Substitutions in a nanobody directed at a bacterial HPr domain

A lone phenylalanine, set in a loop among helices rich in glutamate and alanine, was the only aromatic residue at the site this nanobody approached on a bacterial HPr domain-containing protein. All structures and binding effects described here were computed, and none was measured.

The target sequence was: MEIRQREMVIANRFGLHGRTSAILVETARKFEAEIKLVKDDMEADCKSILDVMSMACTKGTPVSIKASGPDAEEALAALAGLIAEGFGEQ

The starting nanobody was: QVQLQESGGGLVQPGGSLRLSCAASGFTSNTLSMSWVRQAPGEGREWVSSIFWLGGNKYYADSVKGRFTIARDNVKNTLYLLMDSLKSDDTAVYYCARIELGAPDRSWGQGTQVTVSS

A model of the two together, with the target as the first chain:
């Protein structure tokens, strides 16, 4: 099964916190693919709120999203888009 | 009831153009994005393009960059896909999909057939 991956930088002012982490996790859960958020040497399951919160991603943090599964490309586009849009935060 | 209804598909020669439409009912503040996804016979679904609702940013699969344009009309609650320089590989059923906060799954339309053949 092929892994799809995209690298990006956290752009919103306060990074991943309660609300933005919840949006990311809720979006990830709509897909069948396994989705990981990668920061440094650490991976978080994008379907786990505790995993995502534990990453402590702030504005300017380089991250990547890995997805594998039948809808991986769709999942990657959705999650990468959320990060690029800053979760609708200024 | 159907919340998404695609139209605009048809038969076109290679190099031709088509405009697909997706009429979306119940446009809400909870919409994160809308997308076009296509499926050729006997194949899995392939993501084509997405547009994000608040920022309006547009994203395309490499296979369609430079040939396809996604757009929206908020007055008509309609999503569009403008397809230029069509190739036989673009033959597929095209679906629109919507991602909303608070919904358990993505919303899908019934699809519109695009056939590129000489």
């Amino acid at each position: 099964m092929e892994i799809r991956q995209r690298e990006m930088v956290i752009a919103n002012r306060f990074g991943l916190h309660g609300r933005t982490s919840a949006i990311l996790v809720e979006t990830a859960r709509k897909f069948e693919a396994e989705i990981k958020l990668v920061k440094d040497d650490m991976e978080a399951d994008c379907k786990s709120i505790l995993d995502v919160m534990s990453m402590a991603c702030t504005k300017g943090t380089p991250v990547s999203i890995k997805a594998s599964g039948p809808d991986a490309e769709e999942a990657l586009a959705a999650l990468a888009g959320l990060i690029a849009e800053g979760f609708g935060e200024q | 009831q159907v919340q998404l209804q695609e139209s605009g598909g048809g038969l076109v020669q290679p190099g031709g153009s088509l405009r697909l439409s997706c009429a979306a009912s119940g446009f809400t503040s909870n919409t994160l994005s809308m997308s076009w996804v296509r499926q050729a016979p006997g194949e899995g679904r392939e993501w084509v393009s997405s547009i994000f609702w608040l920022g309006g940013n547009k994203y395309y699969a490499d296979s369609v960059k430079g040939r396809f344009t996604i757009a929206r009309d908020n007055v008509k609650n309609t999503l569009y896909l403008l397809m230029d320089s069509l190739k036989s590989d673009d033959t597929a059923v095209y679906y629109c999909a919507r991602i909303e906060l608070g919904a358990p799954d993505r919303s899908w339309g019934q699809g519109t057939q695009v056939t590129v053949s000489s």

In the starting model, binder CDR3 lay against that phenylalanine, Phe31, and the neighbouring Lys30. CDR2 covered the target helix from Ala78 to Glu85, CDR1 touched target Leu82 through Leu32, and framework Trp47 rested on target Glu73, Glu74 and Ala77. Each variant was compared with its parent sequence, the best design up to that point. Numbering is sequential along each chain rather than by an antibody scheme.

The p.Glu100Tyr change in CDR3 was predicted to hurt binding severely. Binder Glu100 had made a backbone hydrogen bond to target Lys30, and with tyrosine there the nanobody could not be placed reliably. A backbone contact alone did not explain such sensitivity to the side chain.

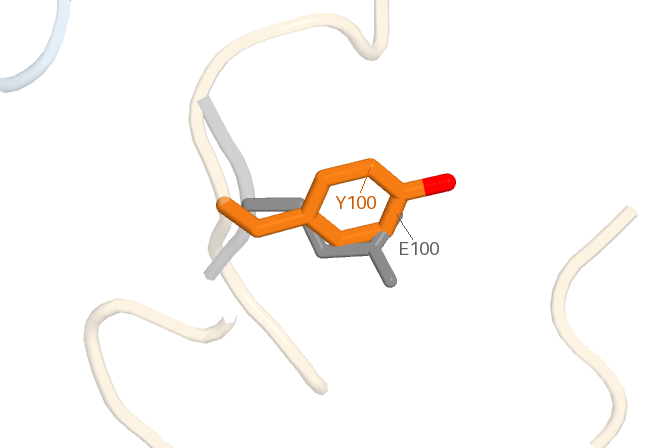
The p.Glu100Tyr site, with the old side chain gray and the new one orange; target residues, blue in these close-ups, are too distant to appear here. These views use one predicted model apiece and draw its polar contacts as dashes; the text goes by what most predictions agree on, which may be fewer bonds.

When p.Gly56Asn was applied in CDR2, predicted binding stayed about the same. Glycine and asparagine alike only grazed target Glu85, so the added amide apparently found nothing useful to do. The parent sequence was kept.

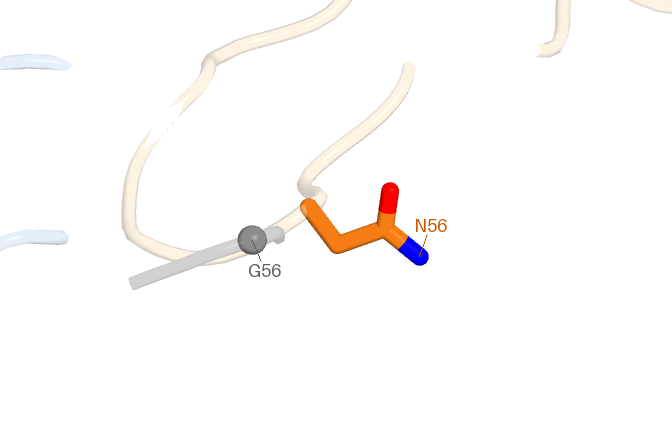
The p.Gly56Asn site, with no target residue near enough to draw.

Against the parent sequence, p.Arg106Phe was predicted to leave the nanobody a far poorer binder. Arg106 of CDR3 had leaned on target Lys30 and Phe31 while forming salt bridges with Asp71 and Glu74. The variant had no dependable docking arrangement, probably because a phenyl ring cannot pair with those carboxylates.

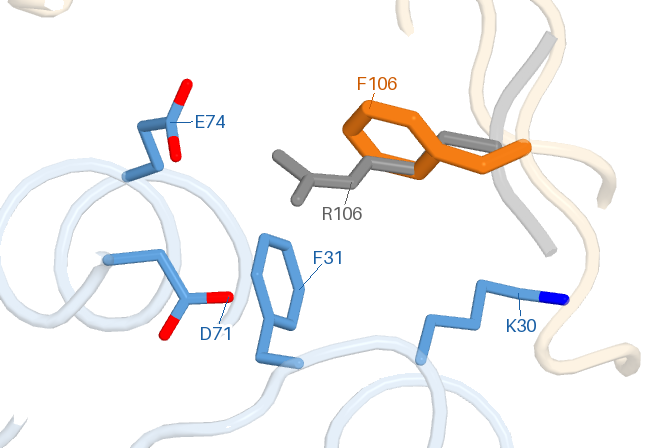
The p.Arg106Phe variant laid onto the parent pose, with target Lys30, Phe31, Asp71 and Glu74.

For this nanobody, p.Asn57Thr in CDR2 helped predicted binding. Asparagine had already rested against target Glu85 and hydrogen-bonded to it. Threonine did the same, and backbone hydrogen bonds now also linked binder Gly56 and Thr57 to that glutamate. Binder Tyr59 gained packing against target Arg6 and Ala77, while binder Val37 left target Glu74. The beta-branched side chain may have steadied the turn around the carboxylate. This variant became the parent sequence.

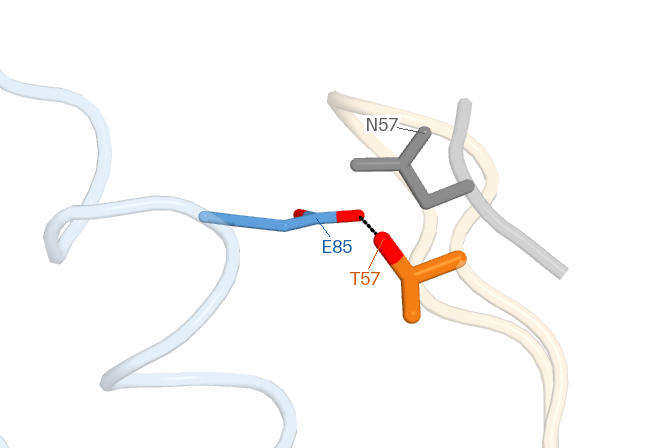
The p.Asn57Thr substitution beside target Glu85.

In the next model, p.Arg106Pro rendered the nanobody much less sticky toward the target. The arginine's packing and its salt bridges to target Asp71 and Glu74 gave way to a complex with no trustworthy geometry. Proline may have distorted the loop, but the similar result with phenylalanine suggested that losing the long cationic side chain was enough.

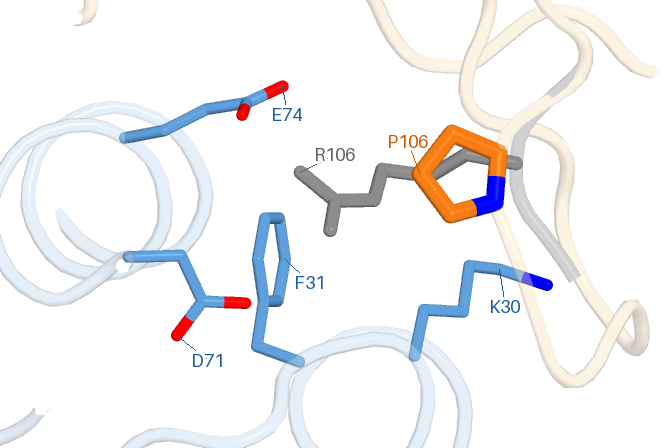
The p.Arg106Pro variant laid onto the parent pose, with target Lys30, Phe31, Asp71 and Glu74.

The p.Ser35Arg change in CDR1 hurt computed binding. Serine had hardly reached target Glu74, whereas arginine packed against it and formed a salt bridge. However, binder Ile99 and Arg106 came off target Phe31, and Arg106 lost its bridge to target Asp71. Framework Asp62 gained a salt bridge to target Arg4 and a backbone hydrogen bond to Glu73, at the price of approaching that glutamate's like charge. The new arginine seemed to have won its place at the expense of CDR3.

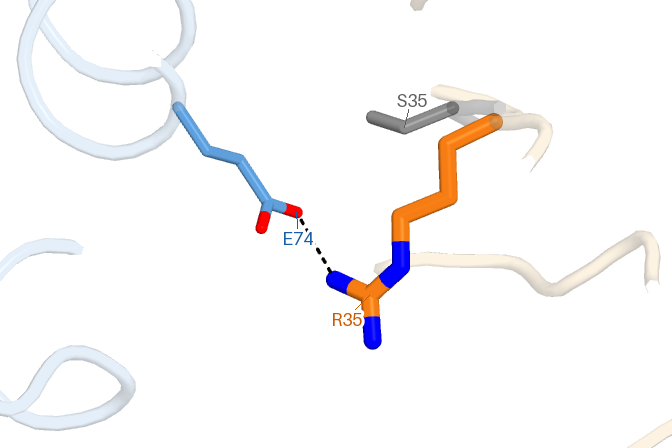
The p.Ser35Arg substitution beside target Glu74.

With p.Gly102Pro in CDR3, the hold on the target was expected to weaken. Glycine had made a backbone hydrogen bond to target Glu26, while proline, which has no amide hydrogen and restricts the backbone, kept no stable contact. The disturbance appeared to spread, since binder Phe52, Thr57 and Ile99 lost packing against target Leu82, Glu85 and Lys30, respectively, although the binder's Asp62 contacts appeared again.

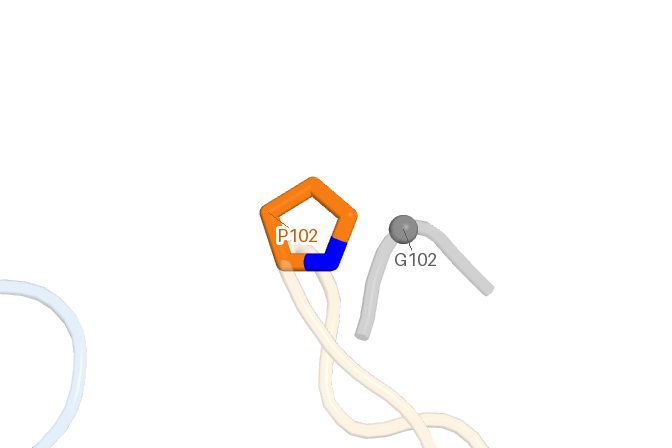
The p.Gly102Pro site, with the old binder laid onto the new pose and no target residue near enough to draw.

Relative to the parent sequence, p.Thr57Ser gave a poorer predicted binder. Serine preserved every kind of contact that threonine had made with target Glu85, so the local contacts did not explain the loss. Farther away, binder Arg106 let go of target Phe31 and Asp71, and binder Asp62 approached target Glu73. Threonine's methyl group may have helped set the shape of the loop.

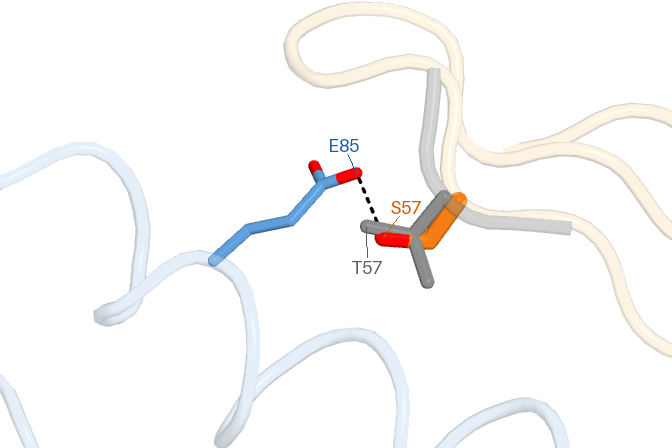
The p.Thr57Ser substitution beside target Glu85.

For this binder, p.Glu100Trp hindered modelled binding. The backbone hydrogen bond to target Lys30 survived and the binder's Asp62 contacts formed, but binder Arg106 lost its salt bridge to target Asp71. Taken with the tyrosine result, this suggested that CDR3 either benefited from the acidic side chain or tolerated a bulky ring poorly here.

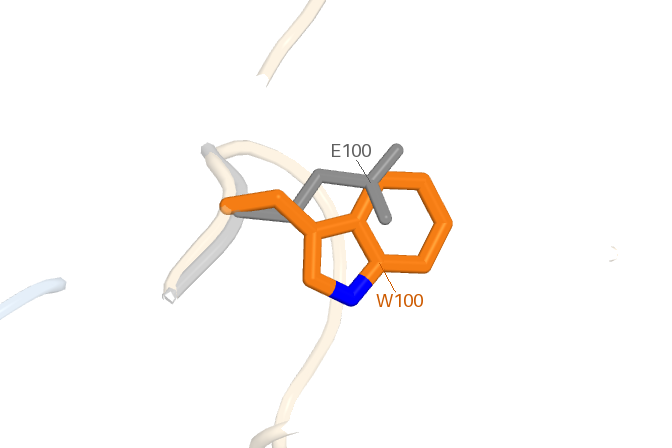
The p.Glu100Trp site, with no target residue near enough to draw.

In the calculation, p.Pro104Trp made the nanobody less sticky toward the target. Either residue at this CDR3 position merely brushed target Lys30, and the only new contact put binder Asp62 near the like charge of target Glu73. Proline's stiffness had perhaps been given up for a ring that found nowhere to pack.

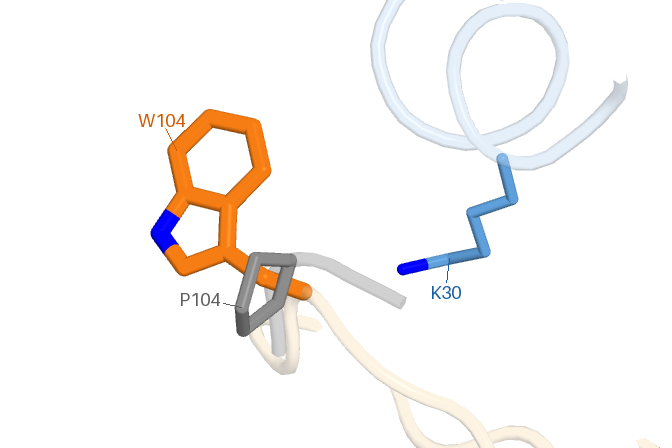
The p.Pro104Trp substitution beside target Lys30.

The p.Gly56Thr change was predicted to hurt binding. Glycine's backbone hydrogen bond to target Glu85 dwindled to a glancing contact, binder Phe52 lost target Leu82, and binder Tyr59 lost its hydrogen bond to the backbone of target Gly81. New packing of binder Leu101 against target Ile23 did not compensate. Asparagine had been tolerated here, but that was before the backbone bond existed, and it adopts glycine-like turn conformations more readily than threonine does. Either difference could have mattered.

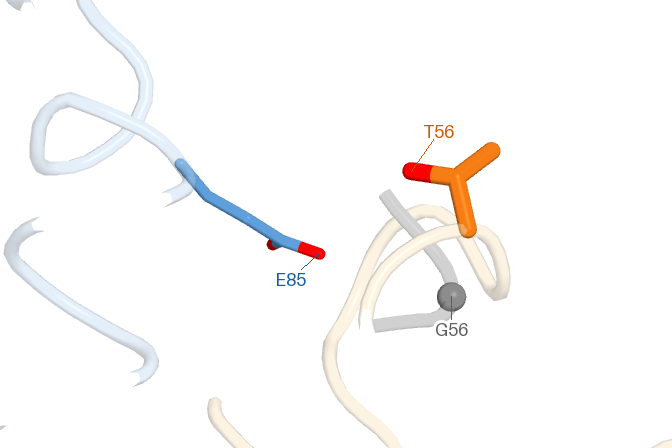
The p.Gly56Thr substitution beside target Glu85.

When p.Ser35Asn was introduced, binding was expected to weaken sharply. Serine had sat just within reach of target Glu74, and asparagine yielded no convincing complex. Even a modest increase in size may have been hard to accommodate, although the contacts did not show why asparagine fared worse than arginine.

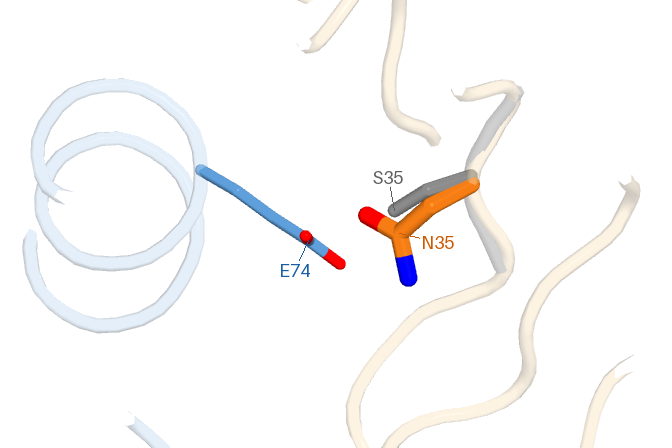
The p.Ser35Asn variant laid onto the parent pose, with target Glu74.

Against the parent sequence, p.Phe52Glu was predicted to produce a far poorer binder. This CDR2 ring had lain across target Ala78, Gly81, Leu82 and Glu85, where small side chains left a flat patch on the helix. With glutamate no reliable pose emerged, plausibly because it removed the hydrophobic cover and brought negative charge to an acidic surface.

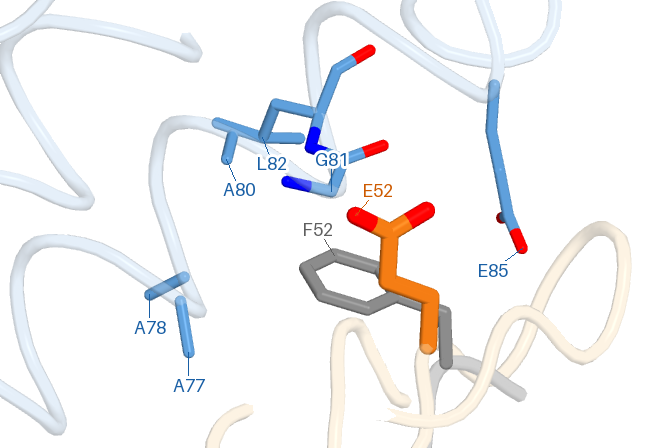
The p.Phe52Glu variant laid onto the parent pose, with target Ala77, Ala78, Ala80, Gly81, Leu82 and Glu85.

For this nanobody, p.Ser33Tyr in CDR1 helped computed binding. Serine had made no lasting contact, but tyrosine reached across to pack against target Glu74 and Ala78 and to hydrogen-bond with Glu74. Binder Ser35 now bonded to the same glutamate, and binder Asp62 engaged target Arg4 and Glu73. In exchange, binder Tyr59 lost packing against target Arg6 and Ala80, and binder Glu100 lost its backbone bond to target Lys30. Because the Asp62 contacts had also appeared in poorer variants, the gain more likely arose around Glu74. The substitution was carried forward alongside p.Asn57Thr.

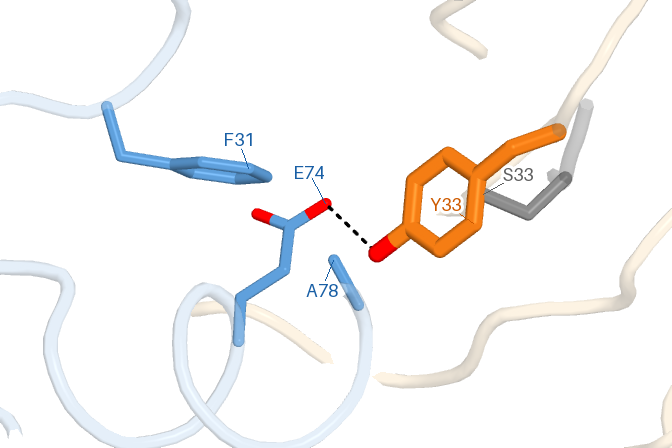
The p.Ser33Tyr substitution with target Phe31, Glu74 and Ala78.

In the next model, p.Leu54Asn rendered the nanobody stickier toward the target. Neither residue at this CDR2 position touched the target consistently, so the contacts offered no explanation. A polar residue may simply have suited the turn better. This substitution also joined the parent sequence.

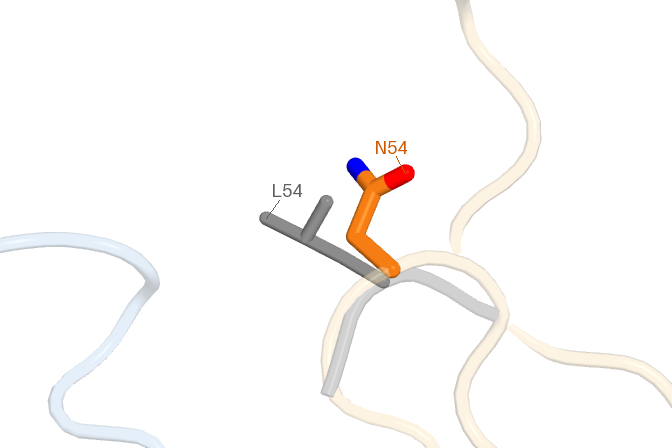
The p.Leu54Asn site, with no target residue near enough to draw.

The p.Phe52Tyr change hurt predicted binding severely. Tyrosine kept the packing against target Ala78, Gly81, Leu82 and Glu85 and even added a hydrogen bond to the Ala78 backbone, so the contacts did not account for the drop. Burying a hydroxyl against this close-fitting patch may have cost more than the bond repaid.

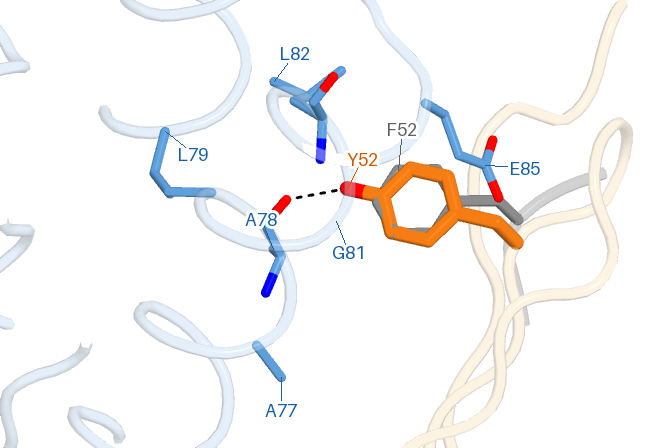
The p.Phe52Tyr substitution with target Ala77, Ala78, Leu79, Gly81, Leu82 and Glu85.

When p.Ser35Phe was applied, the hold on the target was expected to weaken greatly. Serine by then hydrogen-bonded to target Glu74, and the variant could not be docked with confidence. Phenylalanine lacked the hydroxyl and was probably too large, in keeping with the other replacements at this position.

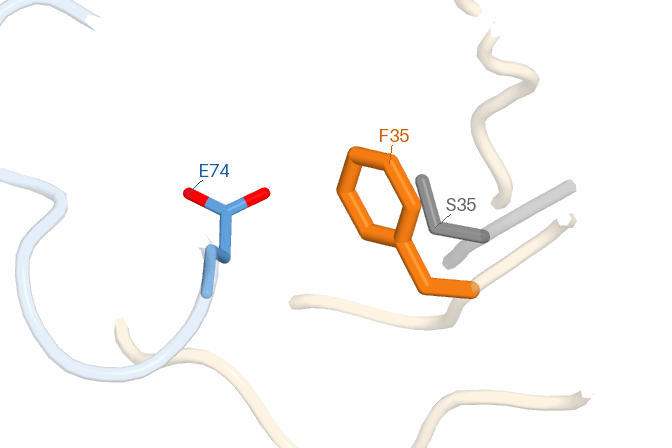
The p.Ser35Phe substitution beside target Glu74.

The best design overall combined p.Ser33Tyr, p.Leu54Asn and p.Asn57Thr. It was predicted to bind far better than the starting nanobody, and its interface was modelled with confidence.

Its sequence was: QVQLQESGGGLVQPGGSLRLSCAASGFTSNTLYMSWVRQAPGEGREWVSSIFWNGGTKYYADSVKGRFTIARDNVKNTLYLLMDSLKSDDTAVYYCARIELGAPDRSWGQGTQVTVSS

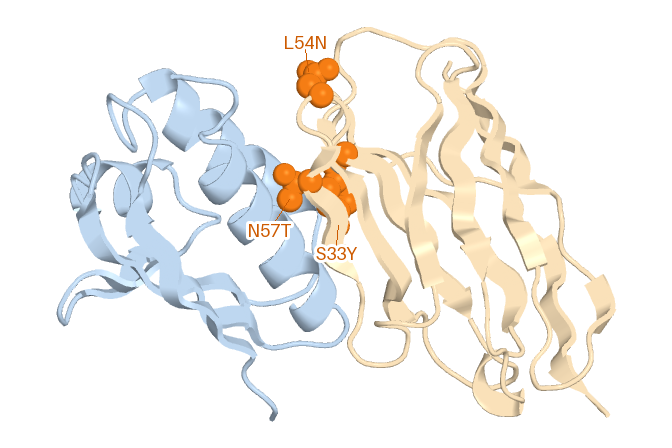
The whole final complex, with the target pale blue, the binder pale orange, and the side chains of binder Tyr33, Asn54 and Thr57 as orange spheres.

Taken together, the predictions favored a binder that covered the flat part of the target helix with a nonpolar ring and met the surrounding carboxylates with hydrogen-bond donors or positive charge. That meant Phe52 over target Ala78, Gly81 and Leu82, Tyr33 and a small Ser35 at target Glu74, and Gly56 with Thr57 around target Glu85. In CDR3 they favored Arg106 against target Lys30 and Glu74, and Gly102 for its backbone bond to target Glu26. Binder Leu32, Trp47, Tyr59 and Ile99 supplied further packing but were never varied.

The predictions disfavored charge or a hydroxyl at binder position 52, larger residues at 35, threonine at 56, serine at 57, proline at 102, bulky aromatics at 100 or 104, and loss of the arginine at 106. They also preferred asparagine to leucine at 54, which made no steady contact, while an extra salt bridge or hydrogen bond was not in itself enough to improve predicted binding.